Antibody swaps against a DUF721 domain-containing protein

The starting design is an antibody Fv directed at a DUF721 domain-containing protein from a Planctomycetota bacterium.

Starting design: VH: EVQLLESGGRLVQPGGSLTLSCAASGFTFSRNVMSWLRQAPGKGLEWVSGIYARTKSTYYAASVKGRFTISRDNSKNTLYLQMNSLTADDTAVYYCAKESRKLWPDPVFDYWGQGTLVTVSS VL: DIQMTQSPSTLSASVGDRVNITCRASQSILDYLAWYQQKPGKAPKFLMYKASTLHTGVPSRFSGSGSGTEFTLTISSLQPDDFATYYCQHSRSDTPTFGQGTKVEIK

Target: MAEHRKRSPHDADSIGDILDSWLAKVERETMGPTQRVAAAWQGVIRENERFKKTRVAAFRSGVAVIEVASPPLCAELAQFQRTRLLERLKEFMEGDPVVRDLRFRLGAF

Predicted complex (target, then binder):
């Protein structure tokens, strides 16, 4: 499969981020907490194909549970990427709802 | 065009303090993780500290933790590094750097400023 | 912390030479490796990520290989613009570390 064309970080960040932030705000105002976390998670993974086979399976007591289809990816996210992904998710959530932790588990896709 | 401009580097005495600034333009500053890195004269690169975009959570290299404080003002597109208890080992050119947002979550630095020199000498 | 070690520290080469620079990590970093180029008095320039993917605008004479703990940056035909110091950096965690650098000098 051909690699998709890399966009300039400058161009992509300024235009795409503004639009994505506005859309996420509208969706949050019409959804329940788990759906809002799931929408934010899609924003976190939108630009990275290696994360496409993930989904929010649950959100309870501030903990978002992410299902991951690939065992190697699940181990990588849990061991090395948890903090960075949590901080990114929080940026899309803007504090509503409050997400305090991410947990990863294998799932079937 | 991404531009990062550091300032504030100067000669200070051991035990002294100094604040560096980095003015950013050409990208959405408030959505990008920012870092300070440094390079001692004739030596290699060392990552110093990073700060997340909106949460402003901070993290530090062991060599500076407890002495340095990274901060940001997203309304002014400015990154700061407060350096306390300076020693000769802190003498370096200090670089402001932007993490690539497109290569997230990999912490790679796609744009760098030209640096500002801090000299700690008695 | 993951320690990064480069070799050689200095290498002398002529225009047109093929050069290889090696970077070793103290534990596996999969393919989470970046390369930077730095010329004297200048800031580092982002060259390559994911061990082998060129950053936009980097000439195709640059290539990268490796995974796990050993990585190589190759310049297939050295040009005058390529005399510089090269650094590897692991990108597997939020506390990245750099190799000590490899200076590529004119022979």
């Amino acid at each position: 499969m051909a690699e998709h064309r890399k966009r300039s970080p400058h161009d992509a960040d300024s235009i795409g981020d503004i639009l994505d932030s506005w859309l996420a705000k509208v969706e949050r105002e019409t959804m329940g907490p788990t759906q809002r976390v799931a929408a934010a998670w899609q924003g976190v993974i939108r630009e990275n194909e290696r994360f496409k086979k993930t989904r929010v399976a649950a959100f309870r007591s501030g903990v978002a549970v992410i299902e991951v289809a690939s065992p190697p990816l699940c181990a990588e996210l849990a061991q090395f990427q948890r903090t960075r992904l949590l901080e990114r998710l929080k940026e899309f959530m803007e504090g509503d709802p409050v997400v305090r932790d991410l947990r990863f588990r294998l799932g079937a896709f | 065009e991404v531009q990062l401009l550091e300032s504030g580097g100067r000669l200070v005495q051991p035990g002294g303090s100094l604040t560096l600034s980095c003015a950013a333009s050409g990208f959405t500053f408030s959505r990008n993780v920012m870092s300070w890195l440094r390079q001692a004269p004739g030596k290699g690169l060392e990552w110093v500290s990073g700060i997340y975009a909106r949460t402003k959570s901070t993290y530090y290299a062991a060599s500076v933790k407890g002495r340095f404080t990274i901060s940001r003002d997203n309304s002014k597109n400015t990154l700061y590094l407060q350096m306390n208890s300076l020693t000769a080992d802190d003498t370096a050119v200090y670089y402001c750097a932007k993490e690539s947002r497109k290569l997230w979550p990999d912490p790679v630095f796609d744009y760098w400023g030209q640096g500002t020199l801090v000299t700690v000498s008695s | 912390d993951i320690q990064m070690t480069q070799s050689p520290s200095t290498l002398s080469a002529s225009v047109g030479d093929r050069v290889n620079i090696t970077c070793r990590a103290s534990q596996s970093i999969l393919d989470y490796l970046a390369w930077y180029q730095q010329k004297p008095g200048k800031a580092p320039k982002f060259l390559m990520y994911k061990a082998s993917t060129l950053h936009t605008g980097v000439p195709s004479r640059f290539s990268g290989s490796g995974s796990g703990t050993e990585f190589t940056l190759t310049i297939s035909s050295l040009q005058p613009d390529d005399f510089a110091t090269y650094y590897c950096q692991h990108s597997r965690s939020d506390t990245p570390t750099f190799g000590q650098g490899t200076k590529v000098e004119i022979k």

Every structure here is predicted, and every binding outcome is inferred from those predictions rather than measured. Binder residues carry H: or L: for the heavy or light chain, and residues without a prefix are the target's. Numbering runs sequentially along each chain, not by an antibody scheme.

The design sits on a mostly helical surface. In CDR-H2, H:Tyr52 lies against Arg84 and Glu87, while its neighbours hydrogen-bond to Glu87 and Glu91. In CDR-H3, H:Trp104 rests on Arg84, Leu85 and Arg88, H:Pro105 meets Phe51, and H:Glu99 and H:Asp106 form salt bridges with Arg84 and Arg50, respectively. The light chain reaches Arg50, Glu76, Phe80 and Arg84. Each mutant is made from and compared with the parent, the best design so far.

Does predicted binding survive H:Y52H intact?

Result: No, it weakens greatly. H:Tyr52 lies against Arg84 and Glu87, and the smaller histidine ring may cover them poorly. The mutant cannot be placed reliably on the target, so its contacts are unknown.

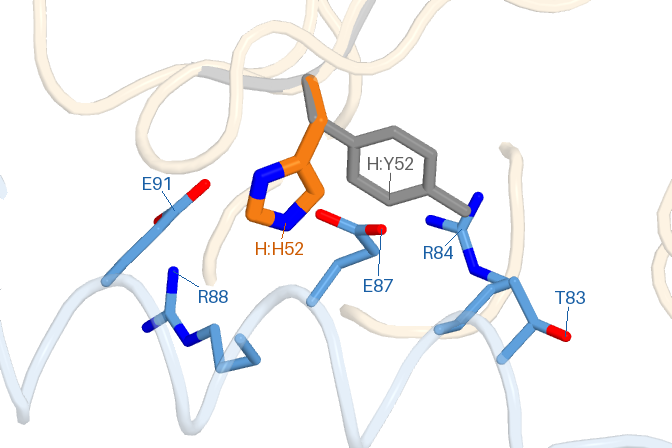
H:Y52H overlaid on the parent's pose near Arg84, Glu87 and Glu91, with the old side chain gray, the new one orange and target residues blue. Throughout, dashed lines are the polar contacts of just the one model drawn; the discussion ignores those that don't recur across predictions.

True or false: compared with the parent, H:W104F changes predicted binding very little.

Result: False; modelled binding improves, and this mutant becomes the parent. Phenylalanine keeps tryptophan's contacts with Arg84, Leu85 and Arg88 and its backbone hydrogen bond to Asn48. Elsewhere, L:Asp31 gains a salt bridge with Arg50. The smaller ring may fit better between the leucine and the arginines' hydrocarbon stems.

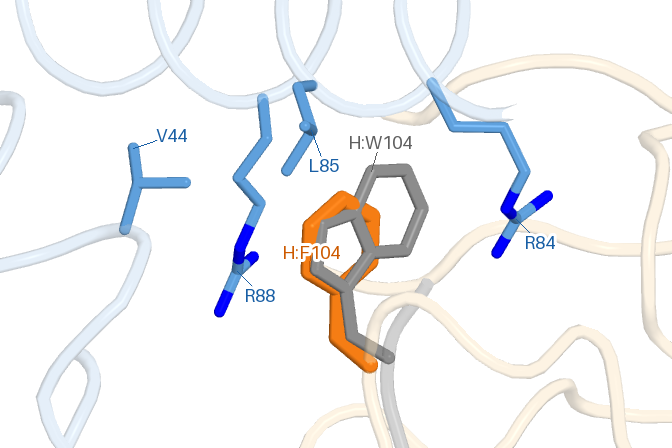
H:W104F beside Val44, Arg84, Leu85 and Arg88.

Should I expect H:T55F + H:F104Y + H:P105L to boost binding?

Result: No, expect a steep decline. In the parent, H:Thr55 hydrogen-bonds to Glu87, H:Phe104 and H:Pro105 both touch Leu85, and the proline also meets Phe51. The mutant has no dependable pose, and no single swap can be blamed.

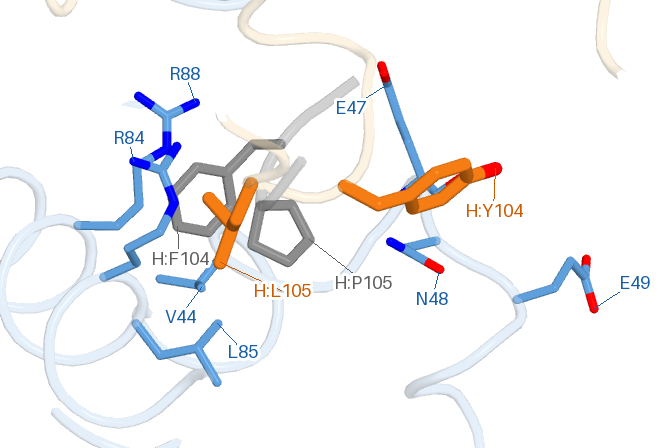
H:F104Y + H:P105L overlaid on the parent's pose near Val44, Asn48, Arg84 and Leu85.

Does H:R54K weaken the predicted interaction with the target?

Result: No, the modelled interaction is essentially unaffected, and the parent stays. At this CDR-H2 position, lysine preserves the salt bridge with Glu94 and the backbone hydrogen bond to Glu91, suggesting that either positive side chain serves.

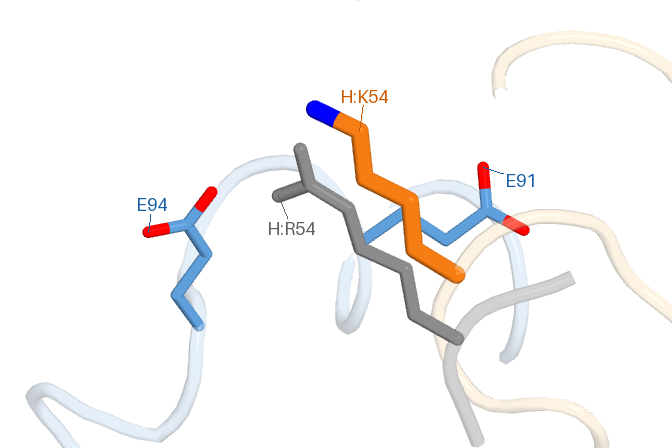
H:R54K beside Glu91 and Glu94.

Does predicted binding survive H:R101E intact?

Result: Yes, and it is predicted to improve, so the swap joins the parent. H:Arg101 in CDR-H3 pairs with Asp17 but sits close to the like charge of Arg88. Glutamate instead forms a salt bridge with Arg46. A negative charge probably suits this arginine-rich patch better.

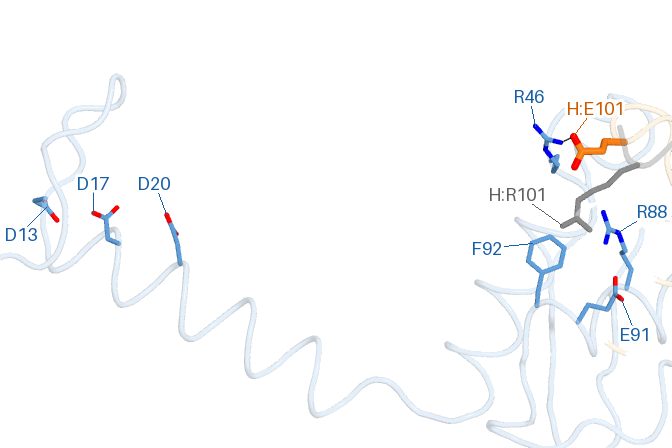
H:R101E with Asp17, Arg46 and Arg88.

True or false: L:R92K changes predicted binding very little.

Result: False; computed binding deteriorates. L:Arg92 in CDR-L3 pairs with Glu76, rests on Phe80 and makes a backbone hydrogen bond to Gln81. Lysine keeps only the Phe80 contact, so positive charge alone appears insufficient.

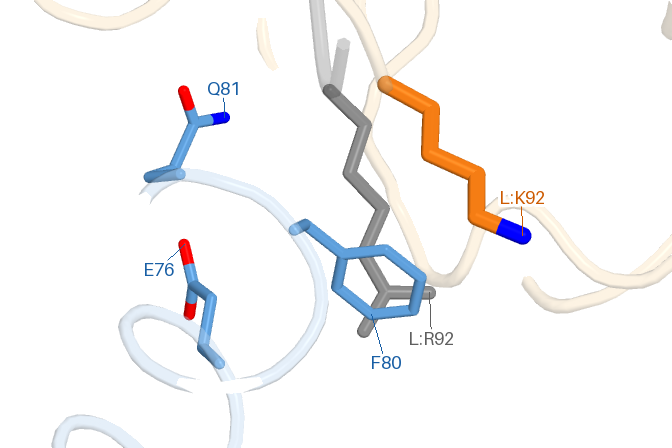
L:R92K beside Glu76, Phe80 and Gln81.

Should I expect H:E101Y to boost binding?

Result: No, expect a decline. Tyrosine hydrogen-bonds to Arg46 and lies against it and Arg88, but the salt bridge is gone, and H:Phe104 loses touch with Val44. A neutral ring apparently cannot make up for the charge.

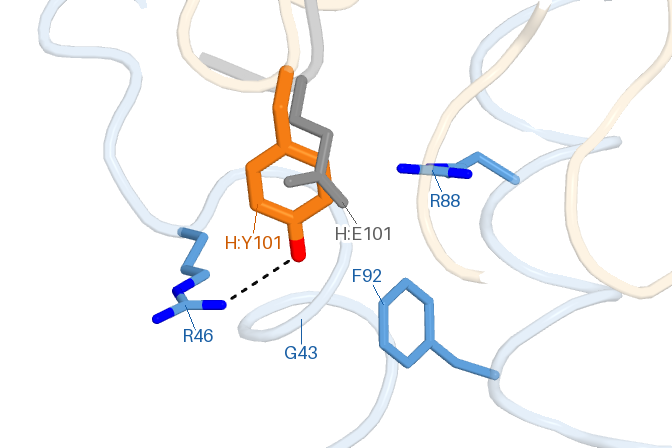
H:E101Y near Arg46, Arg88 and Phe92.

Does H:P105Y weaken the predicted interaction?

Result: Yes, the modelled interaction weakens. Proline nestles against Phe51, Gln81 and Leu85. Tyrosine keeps the backbone hydrogen bond to Arg84 but trades those neighbours for Asn48, and H:Glu101 loses its salt bridge with Arg46. Proline's compact ring may both fit this spot and shape the loop.

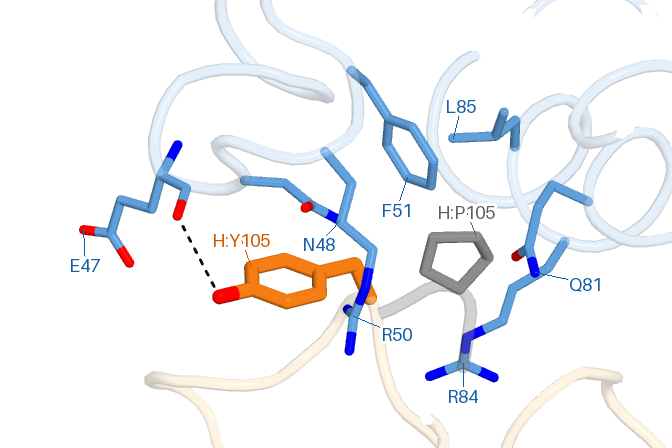
H:P105Y among Asn48, Phe51, Gln81, Arg84 and Leu85.

Does predicted binding survive H:F104W intact?

Result: No, it weakens sharply. The restored tryptophan touches Arg84 and Arg88 but lacks phenylalanine's contacts with Val44 and Leu85 and its backbone hydrogen bond to Asn48. This supports the idea that the larger ring fits poorly.

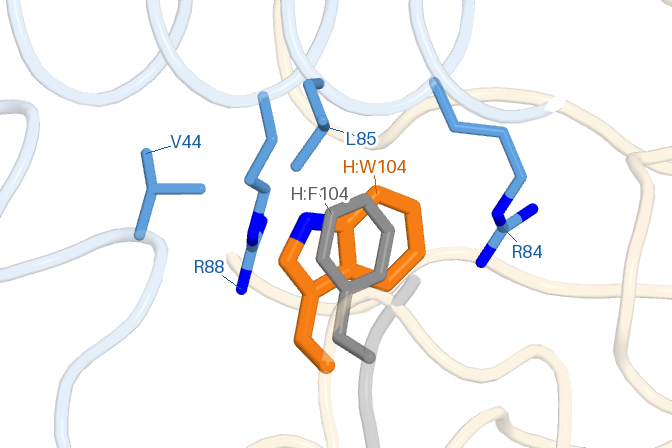
H:F104W beside Val44, Arg84, Leu85 and Arg88.

True or false: L:R92Y leaves predicted binding much like the parent's.

Result: False; modelled binding deteriorates severely. Tyrosine stays against Phe80 but loses Glu76 and Gln81. Farther away, L:Tyr32 lets go of Arg50, and H:Glu101 ends up near the like charge of Glu47. These wider changes may explain why tyrosine costs more than lysine.

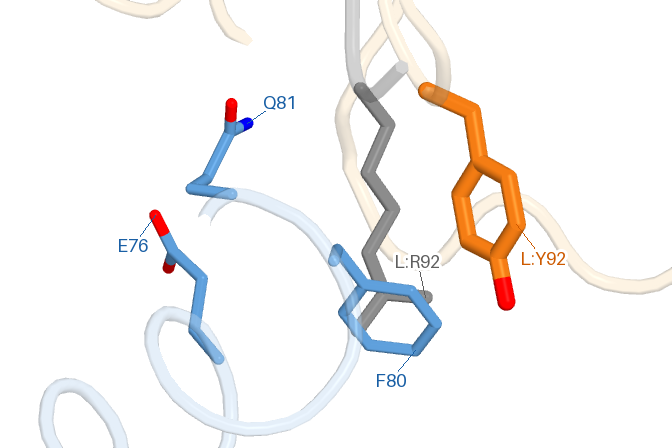
L:R92Y beside Glu76, Phe80 and Gln81.

Should I expect H:A53G + H:R54K + L:R92I to boost binding?

Result: No, expect little change, and the parent stays. Both heavy-chain positions keep their contacts. Isoleucine loses Glu76 but retains Phe80 and the backbone hydrogen bond to Gln81, while L:Asp94 gains a salt bridge with Arg84. The Glu76 salt bridge thus seems dispensable in this combination, though the swaps may offset one another.

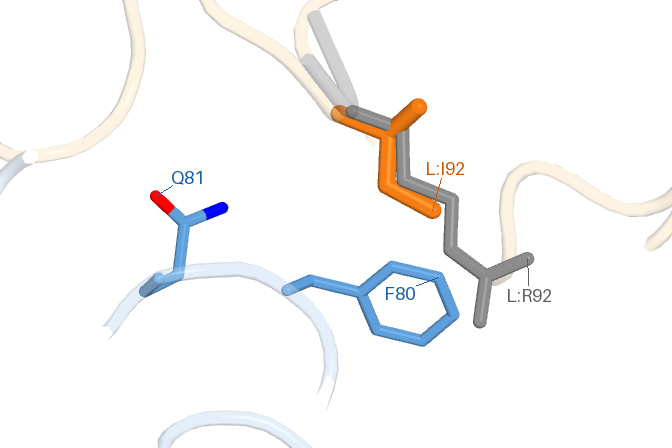
L:R92I beside Phe80 and Gln81, with the parent overlaid on the mutant's pose.

Does H:A53V weaken the predicted interaction?

Result: Yes, the computed interaction weakens greatly. Both residues make the backbone hydrogen bond to Glu91, so the contacts do not explain the drop. A branched side chain might crowd this part of CDR-H2.

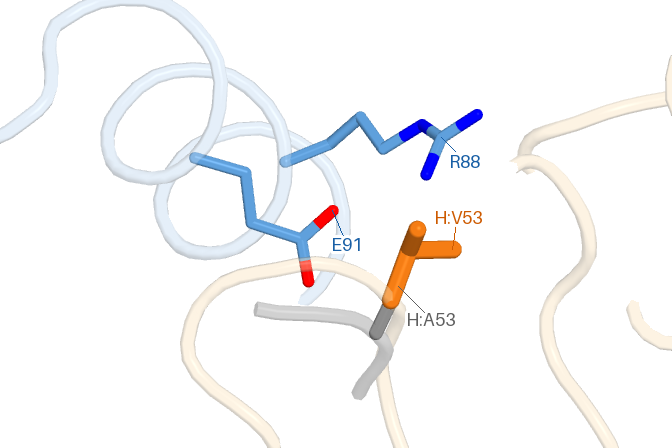
H:A53V near Arg88 and Glu91.

Does predicted binding survive L:R92E intact?

Result: No, it weakens. Glutamate still touches Phe80 but cannot form a salt bridge with Glu76. Like lysine and tyrosine, and unlike isoleucine, it also loses the backbone hydrogen bond to Gln81, which suggests that this bond matters.

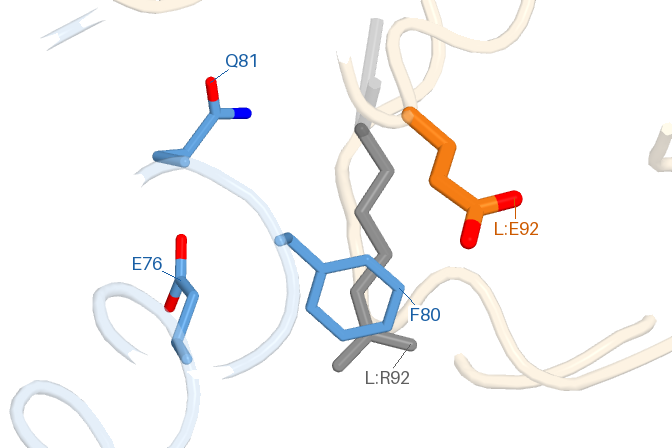
L:R92E beside Glu76, Phe80 and Gln81.

True or false: H:R54K + H:K102R + H:P107V changes predicted binding very little.

Result: False; modelled binding improves, and all three swaps are carried forward. H:Lys54 keeps arginine's contacts, and H:Arg102 only grazes Asn48, as the lysine does in the parent. H:Val107 settles against Arg84, which proline hardly reaches. That closer packing may help, but no mutant isolates it, so the credit belongs to the set.

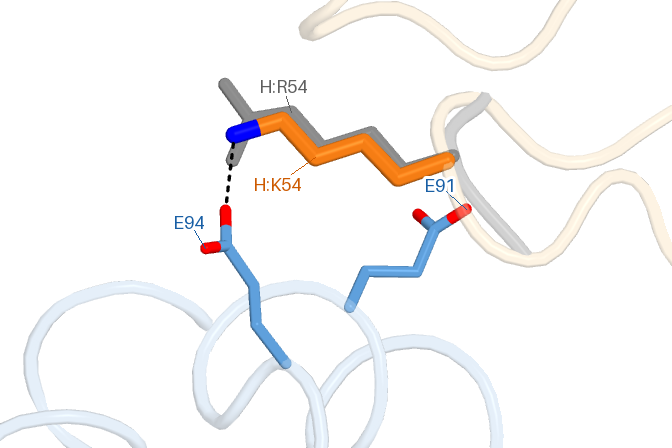
H:R54K, one of the three swaps, beside Glu91 and Glu94.

Should I expect H:F104Q to boost binding?

Result: No, expect a large decline. Glutamine keeps the backbone hydrogen bond to Asn48 and adds a hydrogen bond to Arg88, but gives up Val44, Arg84 and Leu85. The polar bond seems a poor trade for nonpolar packing.

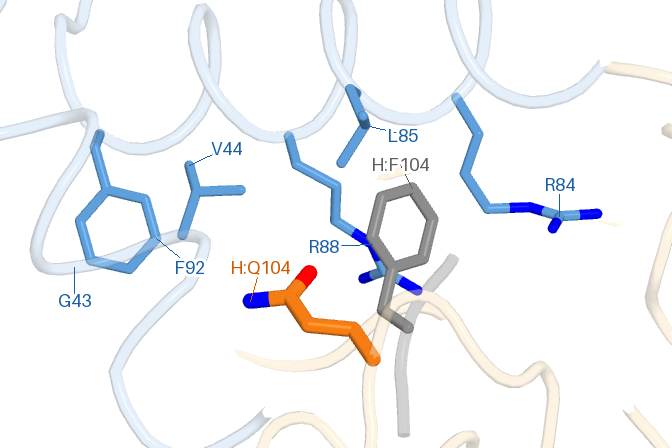
H:F104Q near Val44, Arg84, Leu85 and Arg88.

The best design overall carries H:R54K + H:R101E + H:K102R + H:W104F + H:P107V and is predicted to bind far better than the starting design, with a confidently modelled interface.

Final design: VH: EVQLLESGGRLVQPGGSLTLSCAASGFTFSRNVMSWLRQAPGKGLEWVSGIYAKTKSTYYAASVKGRFTISRDNSKNTLYLQMNSLTADDTAVYYCAKESERLFPDVVFDYWGQGTLVTVSS VL: DIQMTQSPSTLSASVGDRVNITCRASQSILDYLAWYQQKPGKAPKFLMYKASTLHTGVPSRFSGSGSGTEFTLTISSLQPDDFATYYCQHSRSDTPTFGQGTKVEIK

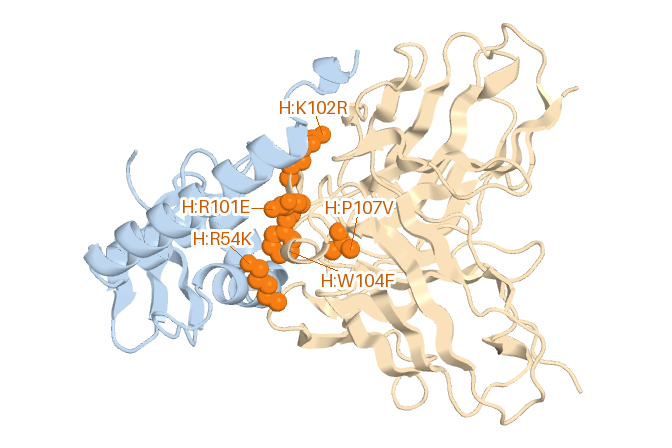
The whole final complex, with the target pale blue, the binder pale orange and side chains that differ from the start as orange spheres.

Against this target, the predictions favor a CDR-H3 that combines compact nonpolar side chains with acidic ones. H:Phe104 fits among Val44, Arg84, Leu85 and Arg88, H:Pro105 covers Phe51, and H:Val107, tested only in combination, meets Arg84. H:Glu99, H:Glu101 and H:Asp106 pair with target arginines, with H:Glu101 reaching Arg88 rather than Arg46 in the final model.

In CDR-H2, they favor H:Tyr52, a small residue such as H:Ala53, and either H:Arg54 or H:Lys54 opposite Glu94, while H:Thr55 and H:Ser57 supply hydrogen bonds to Glu87. In the light chain, they favor L:Arg92, which engages Glu76, Phe80 and Gln81 together, although isoleucine is tolerated in one combination.

They argue against histidine in place of H:Tyr52, valine in place of H:Ala53, losing the charge of H:Glu101, a larger or polar replacement for H:Phe104, a bulky ring in place of H:Pro105, and lysine, glutamate or tyrosine in place of L:Arg92.